Mutating a minibinder against a cold shock protein

The target is a cold shock protein of the CspA family (beta-ribbon) from Actinomycetota.

Target sequence: MPSGRVKWFSLEKGFGFISNDEGEDVYLAAAALPEGVATVKPGTKLEFSIADGRRGPQALSVSIVEAPPTMSTGSRGKNDDLAAMIEDTIKILDRYSNSLRSGRATSADAERLAKVLRGIASQVDGN

Starting binder sequence: GFREELRRVVARYEDADPKSDREKMRIISILADEFERLIRQFGVEDPEEAGFFFNREVSRLLGLN

Computed backbone of the complex, before any changes:
């Protein structure tokens, strides 16, 4: 099973890249993340399959194998992480609302927003 | 076009010299905002291909593996 660590991932933009242990960087779409997972931190270890298309390698069937070894210090760091997720989610909501008003909202936009909202809800409940 | 403009935006940070992962992620966040703006400005049809180009430029800028 190919594996690698999150190189970077933008919750707001809905994509990032994995530093593949054995090859080229692998594109990571938010949609490929496991159910209930809206985002992943740099350094998170993932296992995945790779679709190798004309656009380059893209991760499929992503599983989180290992969280980053260093967590935030105490509850203050956890609150800072959640606040950052909320800030990004507010931007996503604002853009989606504008898309609705302009008639440009897509079903993919809606699916992405729903996944983000479910992930936030899980983090808030899990406090 | 799109690629030329993105390279100009990335070039603004050539001398930044971030000292920590947190500083690097801040720069990536700023550049990702500009990337998305340029996607819309130029009407890029395949954002995934543009994303690979973005990742290459950012990785070069910040020395990411």
């Amino acid at each position: 099973m190919p594996s690698g660590r999150v190189k970077w991932f933008s919750l707001e933009k809905g994509f990032g890249f994995i530093s593949n242990d054995e090859g080229e960087d692998v594109y990571l779409a938010a949609a490929a993340l496991p159910e209930g997972v809206a985002t992943v931190k740099p350094g998170t270890k993932l296992e995945f399959s790779i679709a190798d298309g004309r656009r380059g390698p893209q991760a499929l069937s992503v599983s989180i194998v290992e969280a980053p070894p260093t967590m935030s210090t105490g509850s203050r760091g956890k609150n800072d992480d959640l606040a950052a997720m909320i800030e990004d989610t507010i931007k996503i909501l604002d853009r989606y609302s504008n898309s609705l008003r302009s008639g440009r909202a897509t079903s993919a936009d809606a699916e992405r927003l729903a996944k983000v909202l479910r992930g936030i809800a899980s983090q808030v409940d899990g406090n | 076009g799109f690629r030329e403009e993105l390279r100009r935006v990335v070039a603004r940070y050539e001398d930044a010299d971030p000292k920590s992962d947190r500083e690097k992620m801040r720069i990536i966040s700023i550049l990702a905002d500009e990337f998305e703006r340029l996607i819309r400005q130029f009407g890029v049809e395949d954002p995934e291909e543009a994303g690979f180009f973005f990742n290459r430029e950012v990785s070069r800028l910040l020395g990411l593996n």

All structures and binding outcomes here are computed predictions, not measurements.

1. Does the variant with Glu36→Met and Asn55→Ser outperform the starting binder, our first working design? Result: No, it is predicted to underperform by a wide margin. Binder Glu36, on helix 2, forms a salt bridge with target Lys13. Binder Asn55, on helix 3, hydrogen-bonds to target Trp8 and Asp25 and rests against Phe17. Methionine has no charge and serine has less reach, so either mutation could be costly, but the variant has no reliable bound structure to tell us. Neither is kept.

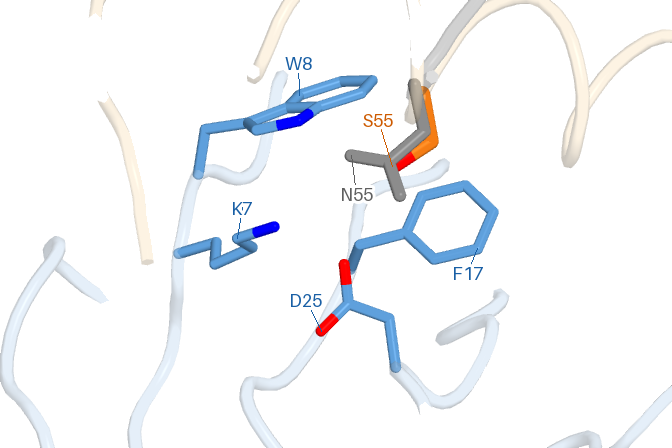
Binder Asn55→Ser near target Lys7, Trp8, Phe17 and Asp25, with the old side chain gray, the new one orange and target residues blue. These views use one predicted model apiece and draw its polar contacts as dashes; the text goes by what most predictions agree on, which may be fewer bonds.

2. After Glu14→Lys, does the binder hold the target more or less avidly? Result: Apparently neither; predicted binding looks unchanged. This binder loop position makes no lasting contact with either charge. Elsewhere, binder Glu36 loses its salt bridge to target Lys13, while binder Asp33 no longer sits near the like-charged target Glu12, changes that may offset each other. Glu14 stays.

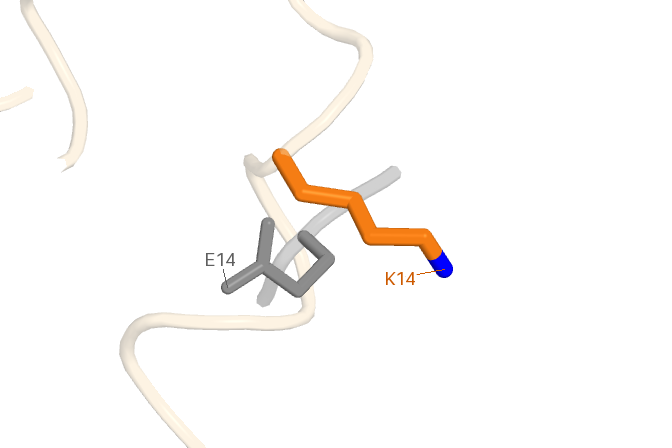
Binder Glu14→Lys, with no target residue near enough to be drawn.

3. If the Phe52→Met variant were built, would it beat the working design at binding? Result: Probably not; they are predicted to be even. On binder helix 3, Phe52 lies against target Phe17, Arg55, Gly56 and Pro57. Methionine only grazes target Phe17, Glu24 and Asp25, and binder Met25 loses touch with target Trp8. The thinner contacts do not explain the tie. Phe52 stays.

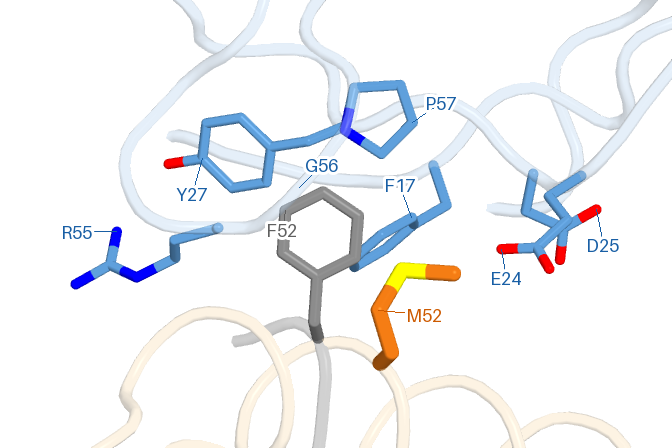
Binder Phe52→Met among target residues including Phe17, Arg55, Gly56 and Pro57.

4. Do Ala32→Asp and Phe35→Glu together strengthen or weaken the complex? Result: They weaken it, according to the prediction. On binder helix 2, Ala32 touches target Lys13, while Phe35 has no consistent partner. The variant cannot be placed on the target with confidence. Two more acids may be unwelcome near target Glu12 and the nonpolar Phe15, though their effects cannot be separated. Both are dropped.

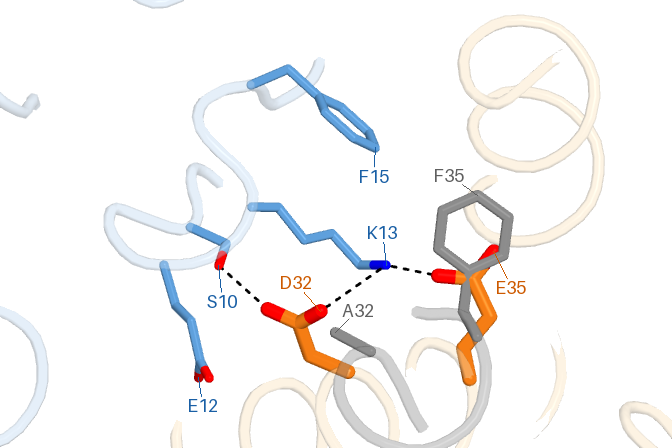
Binder Ala32→Asp and Phe35→Glu with target Ser10, Glu12, Lys13 and Phe15.

5. Does the Phe35→Tyr variant bind more tightly than the working design? Result: Yes, it is predicted to bind more tightly. Where the binder's phenylalanine has no stable contact, tyrosine just brushes target Phe15. The added hydroxyl may extend the side chain toward that ring, although so light a touch hardly explains the gain. Tyr35 joins the working design.

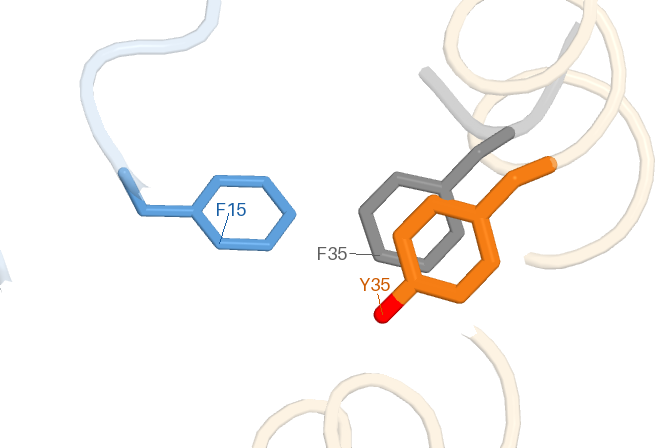
Binder Phe35→Tyr beside target Phe15.

6. Suppose Glu48→Phe is introduced. What happens to binding? Result: It is expected to improve. Glu48, on binder helix 3, leans on target Arg55 without forming a salt bridge. Phenylalanine keeps that contact and also reaches target Tyr27 and Gln58, suggesting that this patch rewards nonpolar coverage more than an opposite charge. Phe48 is carried forward.

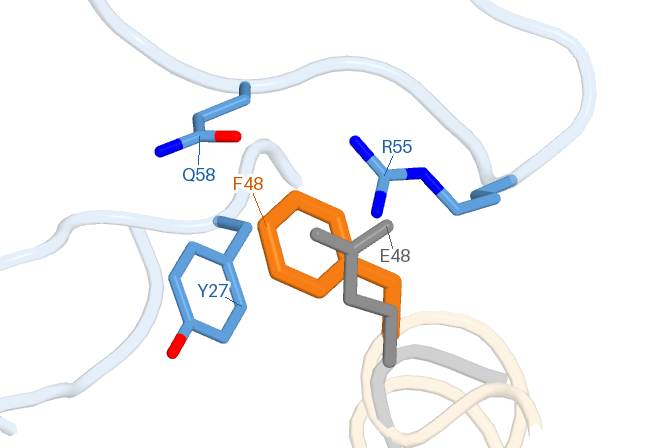
Binder Glu48→Phe with target Tyr27, Arg55 and Gln58.

7. Does the Phe54→Tyr variant outperform the working design? Result: No, it underperforms in predicted binding. Either ring on binder helix 3 sits against target Trp8, and binder Met25 even gains contact with target Pro42. The contacts therefore leave the loss unexplained, though burying a hydroxyl without a hydrogen-bond partner is one possible cost. Phe54 stays.

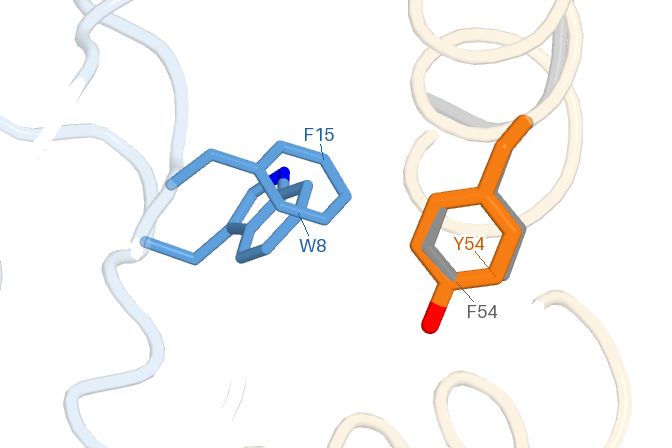
Binder Phe54→Tyr with target Trp8 and Phe15.

8. After Asp46→Ser, is the target bound more or less avidly? Result: Neither, it seems; computed binding is about the same. In the binder loop before helix 3, Asp46 rests against target Arg55, which the smaller serine scarcely reaches. Binder Phe48 picks up target Gly56, while binder Tyr35 loses target Phe15, perhaps an even exchange. The mutation is not kept.

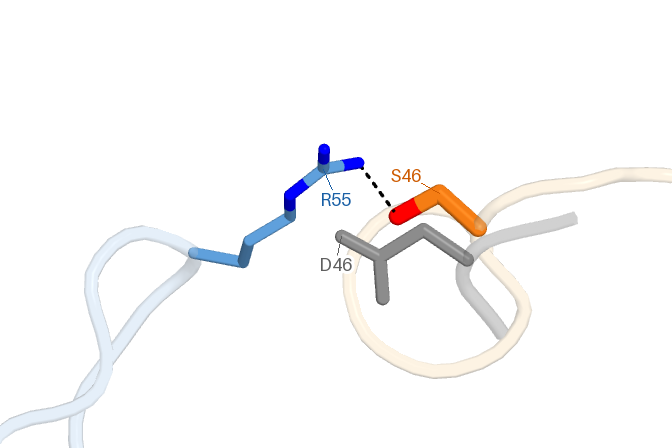
Binder Asp46→Ser beside target Arg55.

9. Would a Ser29→Asp variant, once built, beat the working design? Result: Probably not; the prediction has them level. Ser29, on binder helix 2, only skims target Glu12 and Lys91. Aspartate hydrogen-bonds to target Ser10, and binder Met25 gains contact with target Phe9 and Ser10. However, the new negative charge sits near target Glu12 and Asp88, and repulsion may cancel the benefit. Ser29 stays.

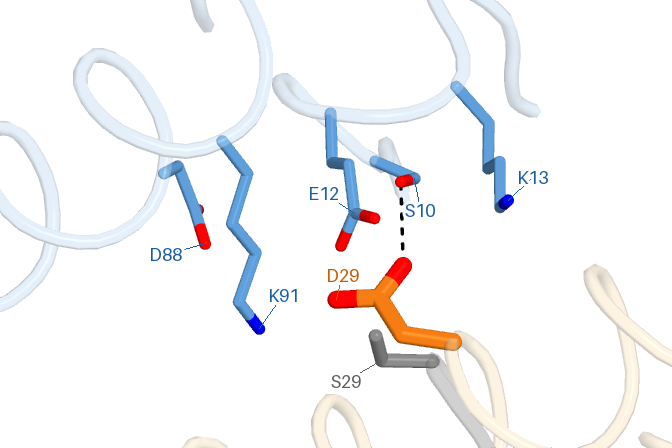
Binder Ser29→Asp with target Ser10, Glu12, Lys13, Asp88 and Lys91.

10. Does Asp46→Gln strengthen or weaken the complex? Result: It is predicted to do neither. The neutral glutamine lies against target Arg55 much as the binder's aspartate does, suggesting that a negative charge here is dispensable. The working design is unchanged.

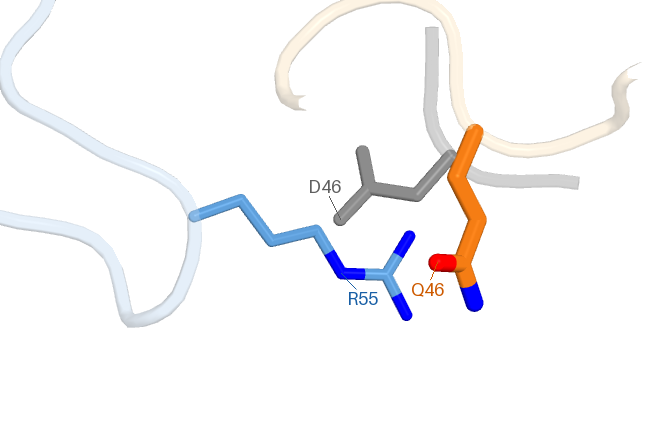
Binder Asp46→Gln beside target Arg55.

11. Does the Ala32→Tyr variant bind more tightly than the working design? Result: No, its modelled binding is far weaker. Tyrosine keeps alanine's contact with target Lys13 and adds target Phe15. Meanwhile, binder Tyr35 loses its packing against that same Phe15, and binder Glu36 its packing against Lys13. The large ring may crowd its neighbours, a cost that new contacts elsewhere with target Lys7, Ser10 and Gly56 apparently cannot repay. The mutation is dropped.

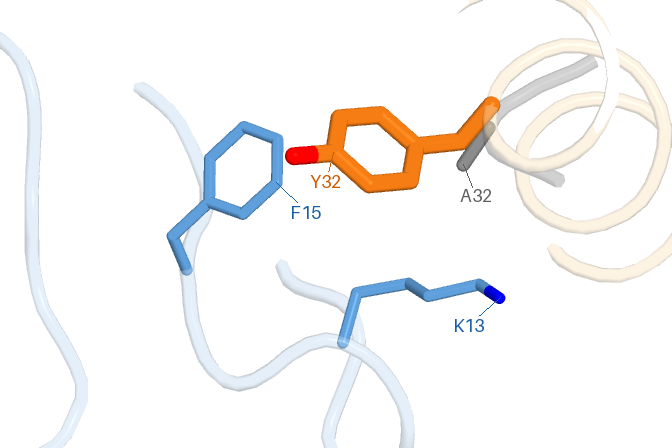
Binder Ala32→Tyr with target Lys13 and Phe15.

12. Suppose Asp46→His and Leu64→Phe are introduced together. What happens to binding? Result: It is expected to weaken. Histidine retains the contact with target Arg55 and adds a hydrogen bond to it. In the binder's tail, Leu64 touches target Lys7, and phenylalanine reaches target Trp8 as well. These added contacts do not explain the loss. Since position 46 tolerates serine and glutamine, bulk beside Trp8 is a reasonable suspect, but neither mutation is tested alone. Both are dropped.

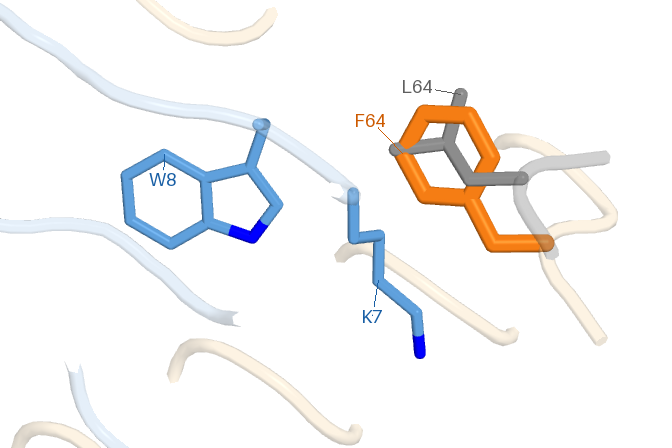
Binder Leu64→Phe with target Lys7 and Trp8.

13. Does the Phe54→Arg variant outperform the working design? Result: No, it is predicted to fall far behind. Binder Phe54 offers target Trp8 a nonpolar ring, whereas the arginine variant yields no trustworthy bound arrangement. Together with the tyrosine result, this suggests a site that dislikes polar groups, and charged ones especially. Phe54 stays.

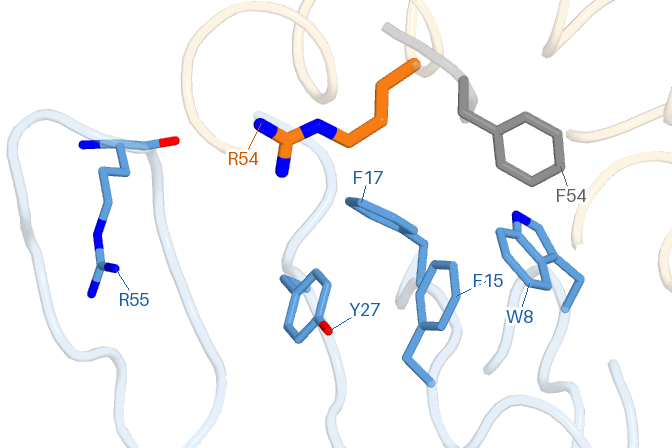
Binder Phe54→Arg laid onto the earlier design's pose, with target Trp8, Phe15, Phe17, Tyr27 and Arg55.

14. After Ala32→Leu and Phe48→Ile, does the binder hold the target more or less avidly? Result: More avidly, the prediction suggests. Where alanine touches only target Lys13, Leu32 also reaches target Trp8 and Phe15. Ile48 keeps phenylalanine's contacts with target Tyr27, Arg55 and Gln58. Elsewhere, binder Met25 gains target Pro42, and binder Phe52 gains target Arg55. Leucine may fill a space too tight for tyrosine, but the credit belongs to the pair. Both enter the working design.

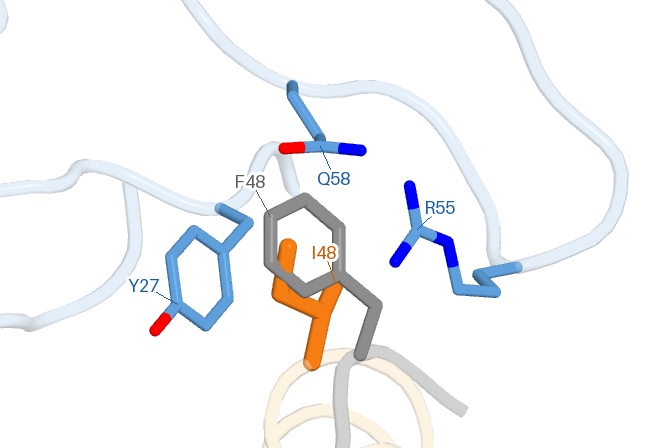
Binder Phe48→Ile with target Tyr27, Arg55 and Gln58.

15. If a variant with Leu32→Trp and Asn55→Trp were built, would it beat the working design? Result: Probably not; it is predicted to fall far short. Binder Leu32 fits against target Trp8, Lys13 and Phe15, and binder Asn55 hydrogen-bonds to target Trp8 and Asp25. No dependable complex emerges with the two tryptophans. Crowding and lost hydrogen bonds are plausible causes, and neither mutation is kept.

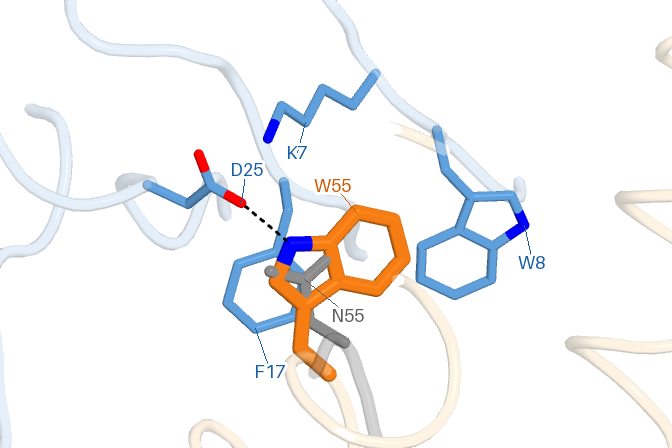
Binder Asn55→Trp with target Lys7, Trp8, Phe17 and Asp25.

16. Does Val58→Phe strengthen or weaken the complex? Result: It weakens the modelled complex. Val58, on binder helix 3, makes only glancing contact with target Trp8. Phenylalanine meets that ring more fully, but binder Leu64 loses its hold on target Lys7, so the extra bulk may displace the binder's tail. Val58 stays.

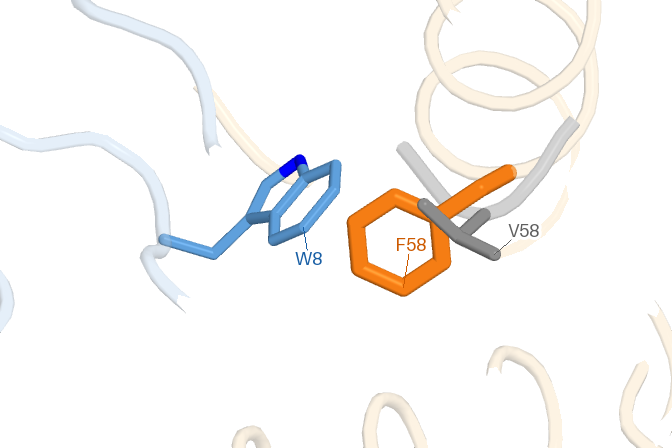
Binder Val58→Phe beside target Trp8.

17. Does the Tyr35→Thr variant bind more tightly than the working design? Result: No, it is predicted to bind about as tightly. Threonine gives up tyrosine's contact with target Phe15. Binder Met25 and Ile48 lose target Pro42 and Gln58 respectively, while binder Asp46 gains a salt bridge to target Arg54. That bridge may compensate, or tyrosine may matter less now that binder Leu32 also covers Phe15. Tyr35 stays.

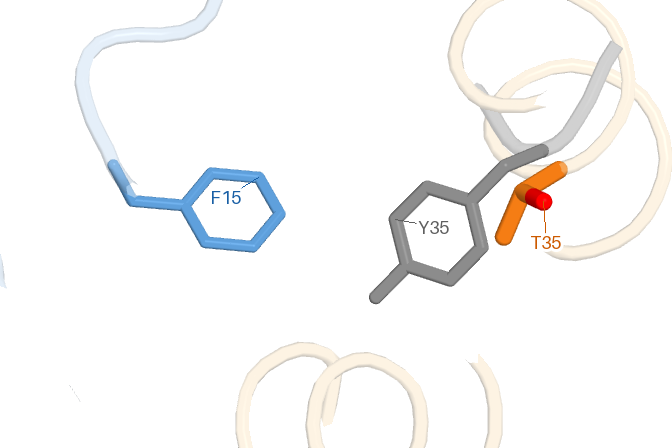
Binder Tyr35→Thr beside target Phe15.

18. Suppose Asp46→Trp is introduced. What happens to binding? Result: Little change is predicted. In the working design, Asp46 now forms a salt bridge with target Arg55. Tryptophan still lies against that arginine but cannot pair with its charge, and binder Phe52 loses contact with it. The tie fits the view that this loop position accepts very different side chains. Asp46 stays.

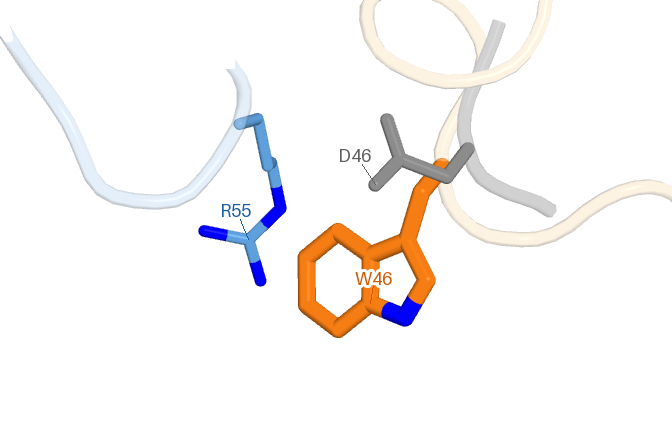
Binder Asp46→Trp beside target Arg55.

The best design overall differs from the start by Ala32→Leu, Phe35→Tyr and Glu48→Ile. It is predicted to bind far better than the starting binder, with a confidently modelled interface.

Final binder sequence: GFREELRRVVARYEDADPKSDREKMRIISILLDEYERLIRQFGVEDPIEAGFFFNREVSRLLGLN

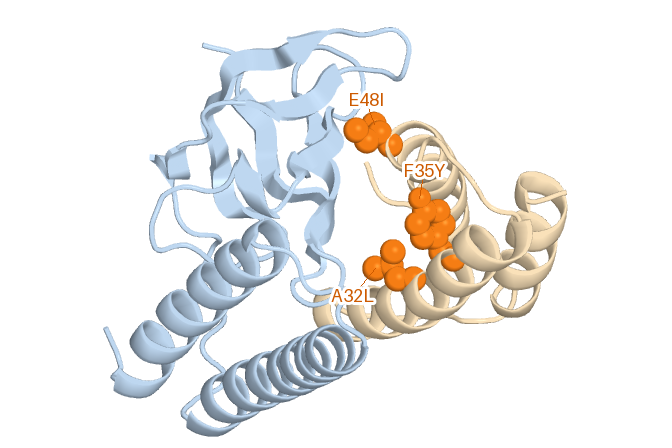
The whole final complex, with the target pale blue, the binder pale orange and side chains that differ from the start as orange spheres.

So what does this target want from a binder? The predictions favor well-fitted nonpolar side chains over its aromatic residues. Binder Met25, Ile28, Leu32 and Phe54 gather around target Trp8, with phenylalanine preferred to tyrosine or arginine at 54. Binder Leu32 and Tyr35 cover target Phe15, although threonine serves about as well at 35 in the final design. Binder position 48 suits a hydrophobic side chain, phenylalanine or isoleucine, against target Tyr27, Arg55 and Gln58. Nearby, binder Phe52 covers target Phe17, with methionine tolerated in the starting design.

Polar contacts complete the modelled interface: binder Asn55 hydrogen-bonds to target Trp8 and Asp25, binder Ser59 does so to target Lys7, and binder Asp33 and Glu36 pair with target Lys13. Keeping Asn55 looks prudent, though it is only ever changed alongside another residue. Binder positions 14, 29 and 46 are indifferent to the substitutions tried. The predictions disfavor polar groups at binder position 54, paired acids at 32 and 35, and aromatic bulk at 32, 58 and possibly 64, even where the larger side chain touches more of the target.